# Side-chain swaps in a minibinder against a PadR-family regulator

A binder that lies across protein helices must cover their nonpolar side chains while leaving nearby charges paired or in water. The site studied here, on a bacterial transcription regulator containing a PadR N-terminal domain, posed this problem with its mix of aliphatic, aromatic, acidic and basic residues.

Target sequence: MPEARGVDRELKRGTLEMILLQLLSRRPMYGYEIVAELRAHGGELFSLKEGTLYPVLYRLEDAGWIEPRWETLERGVPRKYYRLTPSGAEKLKVLIRDWRSFVAAVDRLLGREKKR

Starting 64-residue binder: SDEDAIIEIVANAKSFPHLAEVIIRMLREGGSSREEIRRFLSILRRLARYLLRGSDELLRRRAQ

Here is the predicted structure of the unmutated complex.
Amino acid sequence: MPEARGVDRELKRGTLEMILLQLLSRRPMYGYEIVAELRAHGGELFSLKEGTLYPVLYRLEDAGWIEPRWETLERGVPRKYYRLTPSGAEKLKVLIRDWRSFVAAVDRLLGREKKR
Amino acid sequence: SDEDAIIEIVANAKSFPHLAEVIIRMLREGGSSREEIRRFLSILRRLARYLLRGSDELLRRRAQ
Repeated sequence: MPEARGVDRELKRGTLEMILLQLLSRRPMYGYEIVAELRAHGGELFSLKEGTLYPVLYRLEDAGWIEPRWETLERGVPRKYYRLTPSGAEKLKVLIRDWRSFVAAVDRLLGREKKR
Repeated sequence: SDEDAIIEIVANAKSFPHLAEVIIRMLREGGSSREEIRRFLSILRRLARYLLRGSDELLRRRAQ
């Protein structure tokens, strides 16, 4: 019987795109920085492994919502980082709006069920 | 009613069809209703708080 173990996975699956776009709206980041930010600010829920992160980043890149950039570090080694595109910024606005509407609807559900 | 709640969740799913499906599934499984949905909402609000840390708009700005 599925208790709550599948809920965390479904929650991350359903919201990770929004979270990544939001992070990149703050500043460009390398993949390892994204992992660190999620760990630092998202706790256990958002402690993602690289194997979970990269497929999502690829999908966002393929959609044109983020783009890779290359920068040469102090030792001349190129490193790939990501930044939000204008299309990604527009997508993020829609996601935030829809998120607020969805959460409000869930709140109304909880108040309604109190009356049964 | 649960039927009314499901209709509202579907109407507000938009960009979050997977989350809506999870909540509808929880409602239909029964017995697990309020406590599991509250836990789920707590998780959703944790996401919202994380999202809002990066936002520079006024979160309470529905009057704009």

All structures and binding effects described here were computed rather than measured. Each mutant was built on the best design so far and compared with it. Residues belong to the binder unless assigned to the target.

## F16L, L19W and F40V

Computationally, the mutant carrying F16L, L19W and F40V bound far less favorably than the starting design. Loop residue F16 had rested against target M18, D98 and W99, L19 in helix 2 against target L11, W99 and F102, and F40 in helix 3 against target V7 and L11. The mutant could not be placed reliably. Removing two rings while adding a bulky one may have spoiled the nonpolar fit.

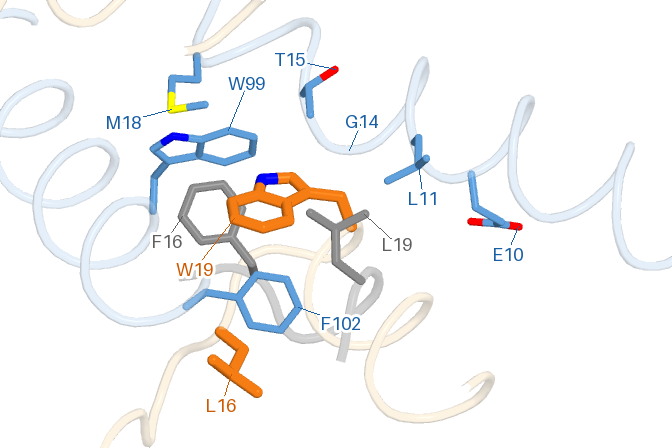
L19W and F16L near target L11, M18, W99 and F102, with old side chains gray, new ones orange and target residues blue. Each close-up shows one of several predicted models, with close polar atoms joined by dashes; the text follows the consensus of the predictions, so the two can differ.

## S1K, S15Y and L51V

Under S1K, S15Y and L51V, the predicted interface became weaker. Loop residue S15 had hydrogen-bonded to target D98 through both backbone and side chain, whereas terminal S1 and helix 3 residue L51 had only grazed the target. Tyrosine probably could not reproduce serine's short-range bonding, although no dependable pose emerged to confirm this.

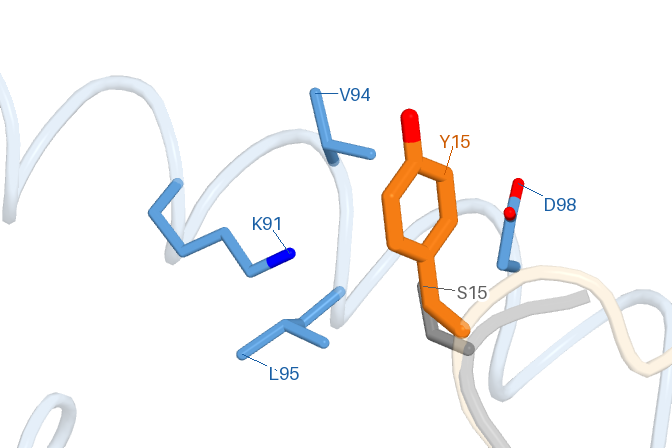
S15Y beside target K91, V94, L95 and D98.

## K14F and S15D

The loop swaps K14F and S15D were predicted to make the binder bind worse. F14 lay against target D98, as lysine had. D15 gained a salt bridge to target K91 but lost the hydrogen bonds to target D98 and placed a negative charge beside it, a plausible source of the penalty.

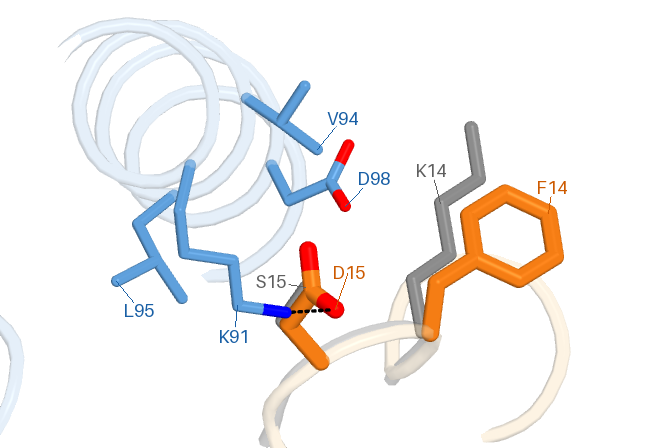
S15D and K14F beside target K91, L95 and D98.

## S15H and G54H

With the starting design still the baseline, S15H and G54H lowered computed affinity. G54, in helix 3, had scarcely reached target R26, and the mutant's placement was uncertain. Disrupted bonding between S15 and target D98 was again a possible cause, though the swaps were not separated.

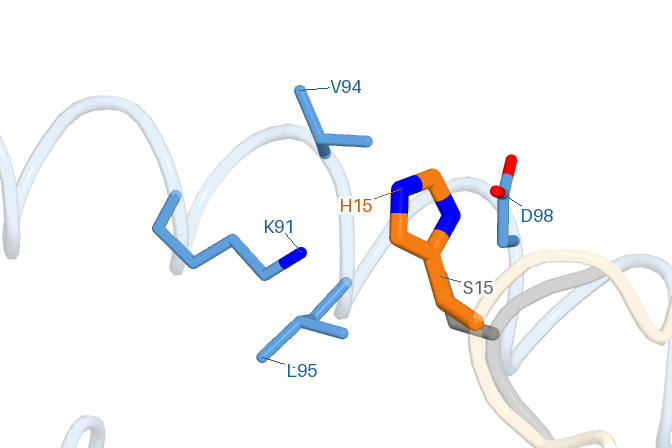
S15H near target V94, L95 and D98.

## R39H and R53K

Relative to the best design so far, R39H and R53K gave a roughly equivalent predicted binder and were not kept. In helix 3, H39 lost arginine's salt bridge to target D8, while position 53 made no lasting contact with either side chain. The bridge therefore appeared dispensable.

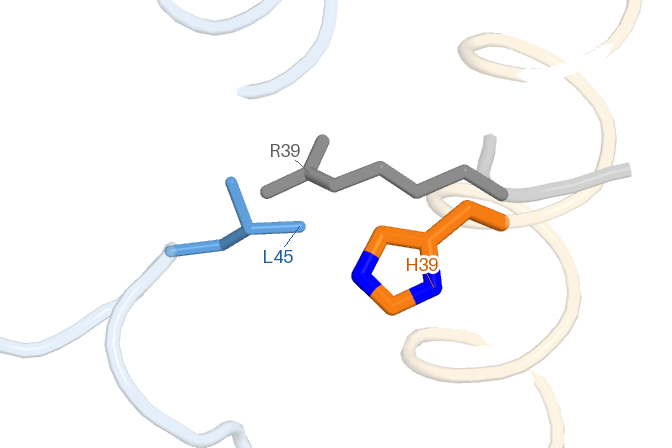
R39H near target L45, with the old binder laid onto the new pose.

## I23V and R39E

In the calculations, the mutant carrying I23V and R39E bound comparably to the starting design, which remained the best. In helix 2, I23 had pressed against target F102, whereas the shorter valine only brushed target F102, V106 and L109. The bridge to target D8 again disappeared, and L51 gained a backbone hydrogen bond to target R26.

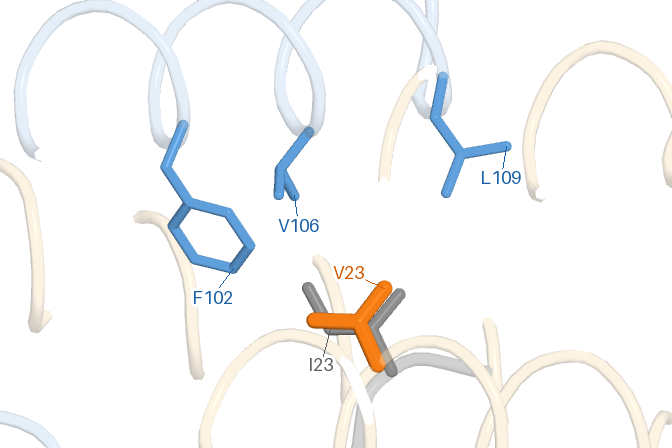
I23V facing target F102, V106 and L109.

## L41E

Under L41E alone, the modelled interface became far weaker. L41, in helix 3, had nestled against target V106 and L110, and the mutant had no reliable pose. Glutamate there would presumably bury a charge among hydrocarbon side chains that cannot replace its surrounding water.

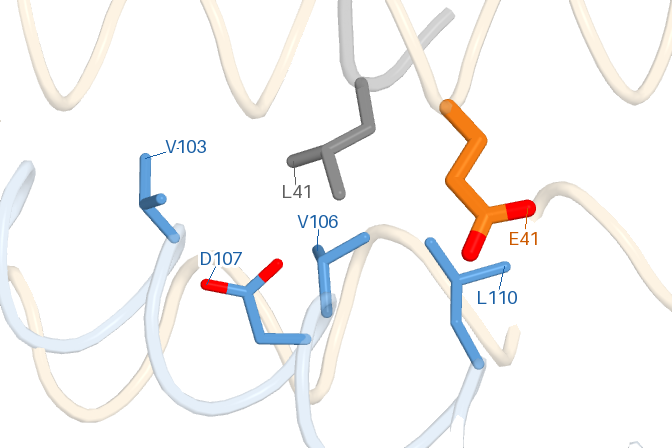
L41E near target V106, D107 and L110, with the mutant laid onto the earlier design's pose.

## F16P and L27V

F16P and L27V were predicted to make binding much worse. F16 had covered target M18, D98 and W99, and L27 in helix 2 had met target L109. No trustworthy complex emerged. Proline removes the aromatic ring and constrains the loop, while valine shortens the reach of position 27, so either could have contributed.

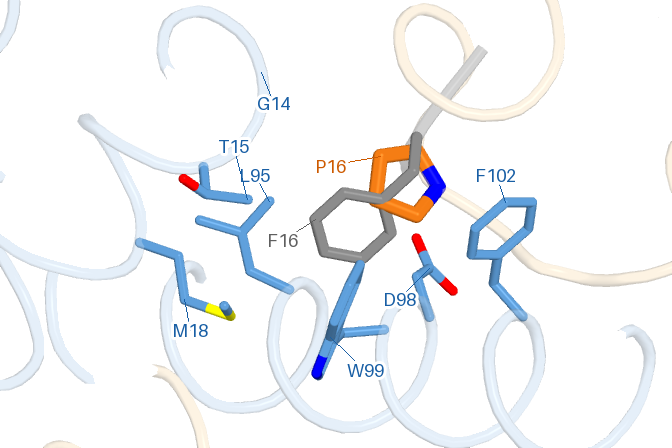
F16P near target M18, L95, D98 and W99.

## I7A and Y50W

Against the starting design, I7A and Y50W raised predicted affinity, and both were carried forward. In helix 3, Y50 had contacted target H41 and G42, whereas W50 reached target I19 and L38 as well as H41. Position 7 in helix 1 had no stable target contact before or after, so the larger indole covering nonpolar surface was the likelier contributor. Elsewhere, L41 gained contact with target D107, L44 with target V103 and L51 with target Q22, while I23 left target F102.

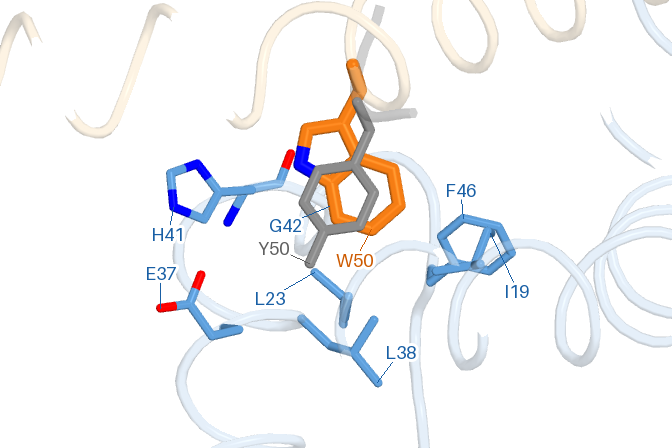
Y50W among target I19, L38, H41 and G42.

## I9K and L27M

Relative to this new best design, I9K and L27M produced a far poorer predicted binder. I9, in helix 1, had sat against target A105 and V106, and L27 against target L109. The mutant could not be positioned with confidence. Lysine's charge probably suited that nonpolar surface badly, although a cost from methionine was not excluded.

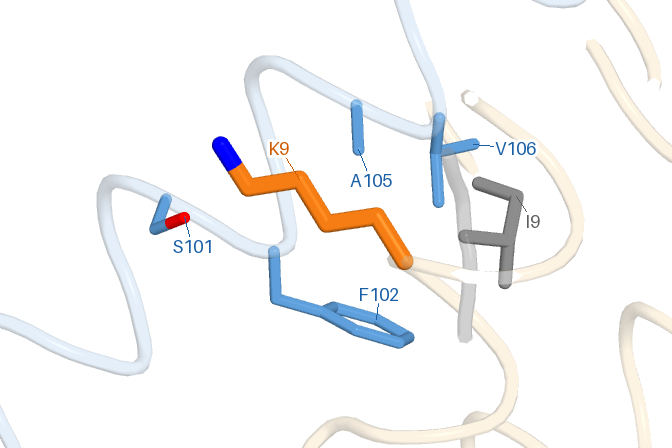
I9K facing target F102, A105 and V106.

## E8D and V22L

Computationally, the mutant carrying E8D and V22L bound more favorably than the best design so far and replaced it. The shorter D8 in helix 1 preserved the salt bridge to target R108. In helix 2, L22 only skimmed target E10, which valine had contacted more fully, and H18 lost its contact with that residue. These contacts did not explain the gain.

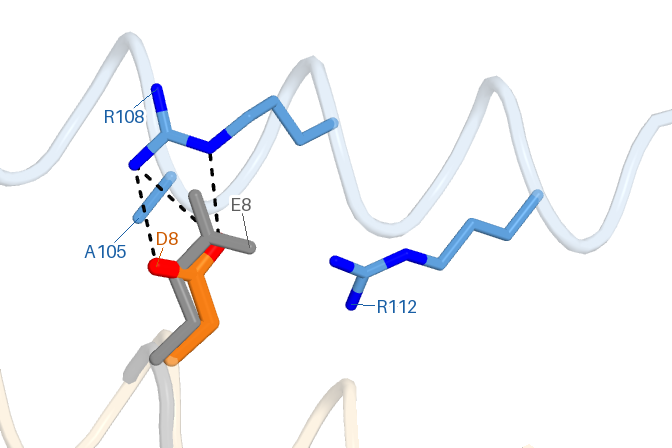
E8D near target A105, R108 and R112.

## L52F

Under L52F, the predicted interface became stronger, and the swap was kept. Leucine at this helix 3 position had hardly reached target R100, but phenylalanine settled against target Q22 and I96. The broader ring apparently covered surface that leucine had left open. Accompanying shifts brought A5 against target L109 and R38 against target L110, while I43 left target L45.

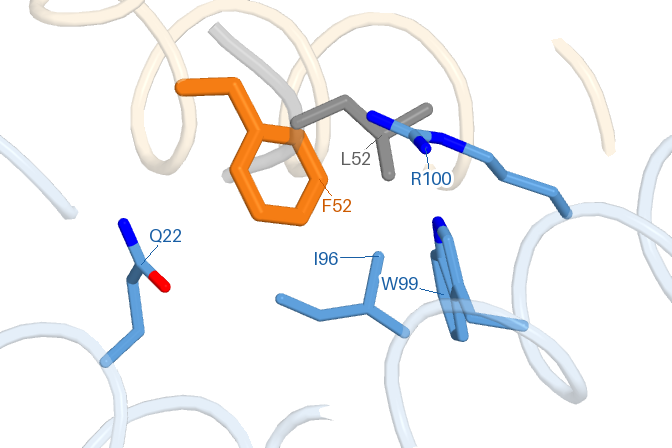
L52F among target Q22, I96, W99 and R100.

## L47S and W50T

L47S and W50T, both in helix 3, worsened modelled binding. L47 had contacted target T15, I19, F46 and W99, of which serine retained only F46. W50 had spanned target I19, L38, H41 and G42, of which threonine retained only H41. The small polar side chains probably left too much nonpolar surface uncovered.

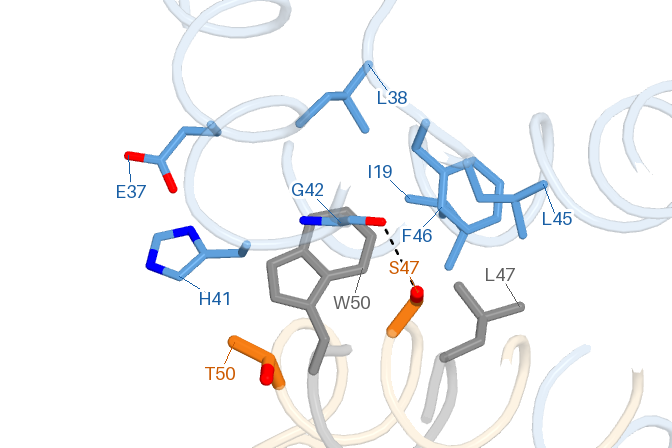
W50T and L47S near target I19, L38, H41 and F46.

## D4E

D4E left computed affinity near that of the best design so far and was not adopted. Either acid at this helix 1 position made only glancing contact with target R112, consistent with a peripheral site where an extra methylene mattered little.

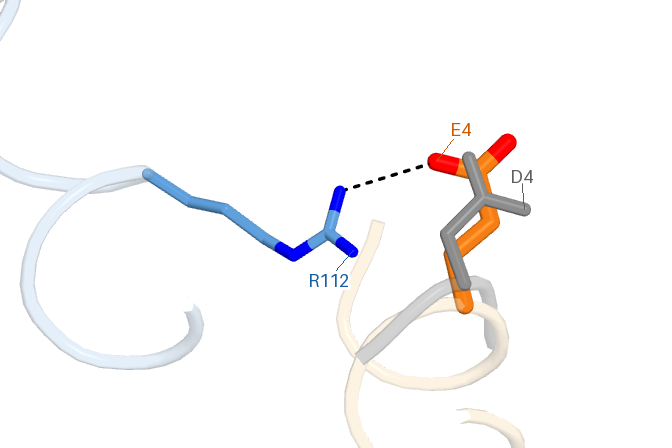
D4E beside target R112.

## K14G, S15P and R39E

Relative to the best design so far, K14G, S15P and R39E made a much poorer predicted binder. G14 lost lysine's contact with target D98, and P15 lay against target L95 and D98 without serine's hydrogen bonds. Position 39 had no persistent contact in either design. Proline has neither a hydroxyl nor a backbone NH to donate, making it the likeliest cause.

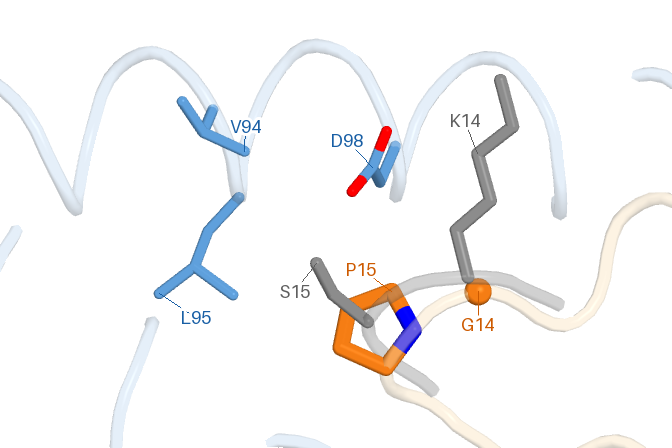
S15P and K14G near target V94, L95 and D98.

## K14G, I23V and A48S

Computationally, the mutant carrying K14G, I23V and A48S bound more favorably than the best design so far, and all three swaps were kept. In helix 3, S48 hydrogen-bonded to target W99, which alanine had merely grazed. G14 and V23 made lighter contacts than their predecessors, while I9 gained contact with target L109 and F16 with target G14. The new hydrogen bond was a plausible contributor, but its effect was not isolated. Tolerance of G14 here further implicated proline in the preceding mutant.

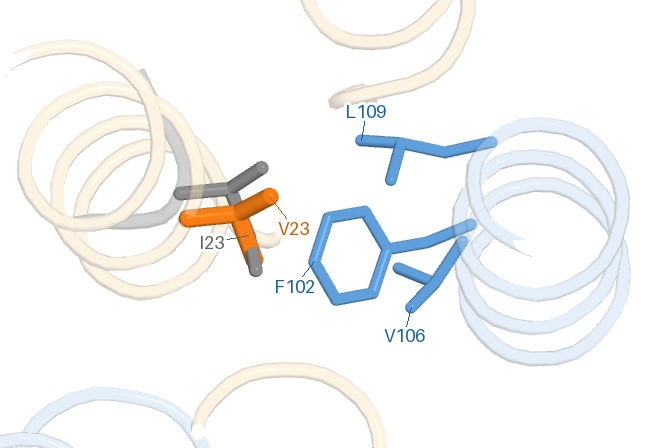
I23V near target F102, V106 and L109.

## The final design and what the predictions favored

The last mutant was the overall best, with far better predicted binding than the start and a confidently modelled interface. It carried I7A, E8D, K14G, V22L, I23V, A48S, Y50W and L52F.

Final sequence: SDEDAIADIVANAGSFPHLAELVIRMLREGGSSREEIRRFLSILRRLSRWLFRGSDELLRRRAQ

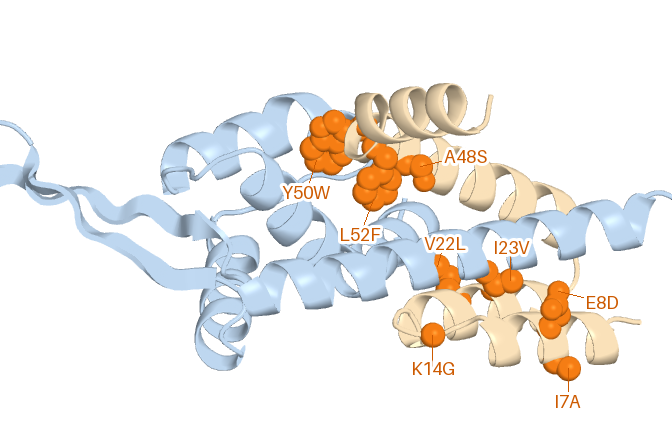
The final complex, with the target pale blue, the binder pale orange and side chains that differ from the start as orange spheres.

The predictions favored a nonpolar center, with aliphatic I9, L27 and L41 against the target surface formed by V106, L109 and L110, and with F16, L19, F40, L44 and L47 around target W99 and F102. They also favored large aromatics at positions 50 and 52, facing target I19 and H41 and target Q22 and I96, respectively. Of the retained swaps, only L52F was tested alone.

The favored polar residues had specific partners: S15 bonded to target D98, D8 paired with target R108, and S48 bonded to target W99. Positions 4, 39 and 53 tolerated the swaps tried. The predictions argued against a charge at position 41 and, less directly because the swaps came in groups, against a charge at 9, replacing S15, removing the aromatic ring at 16, or placing small polar residues at 47 and 50.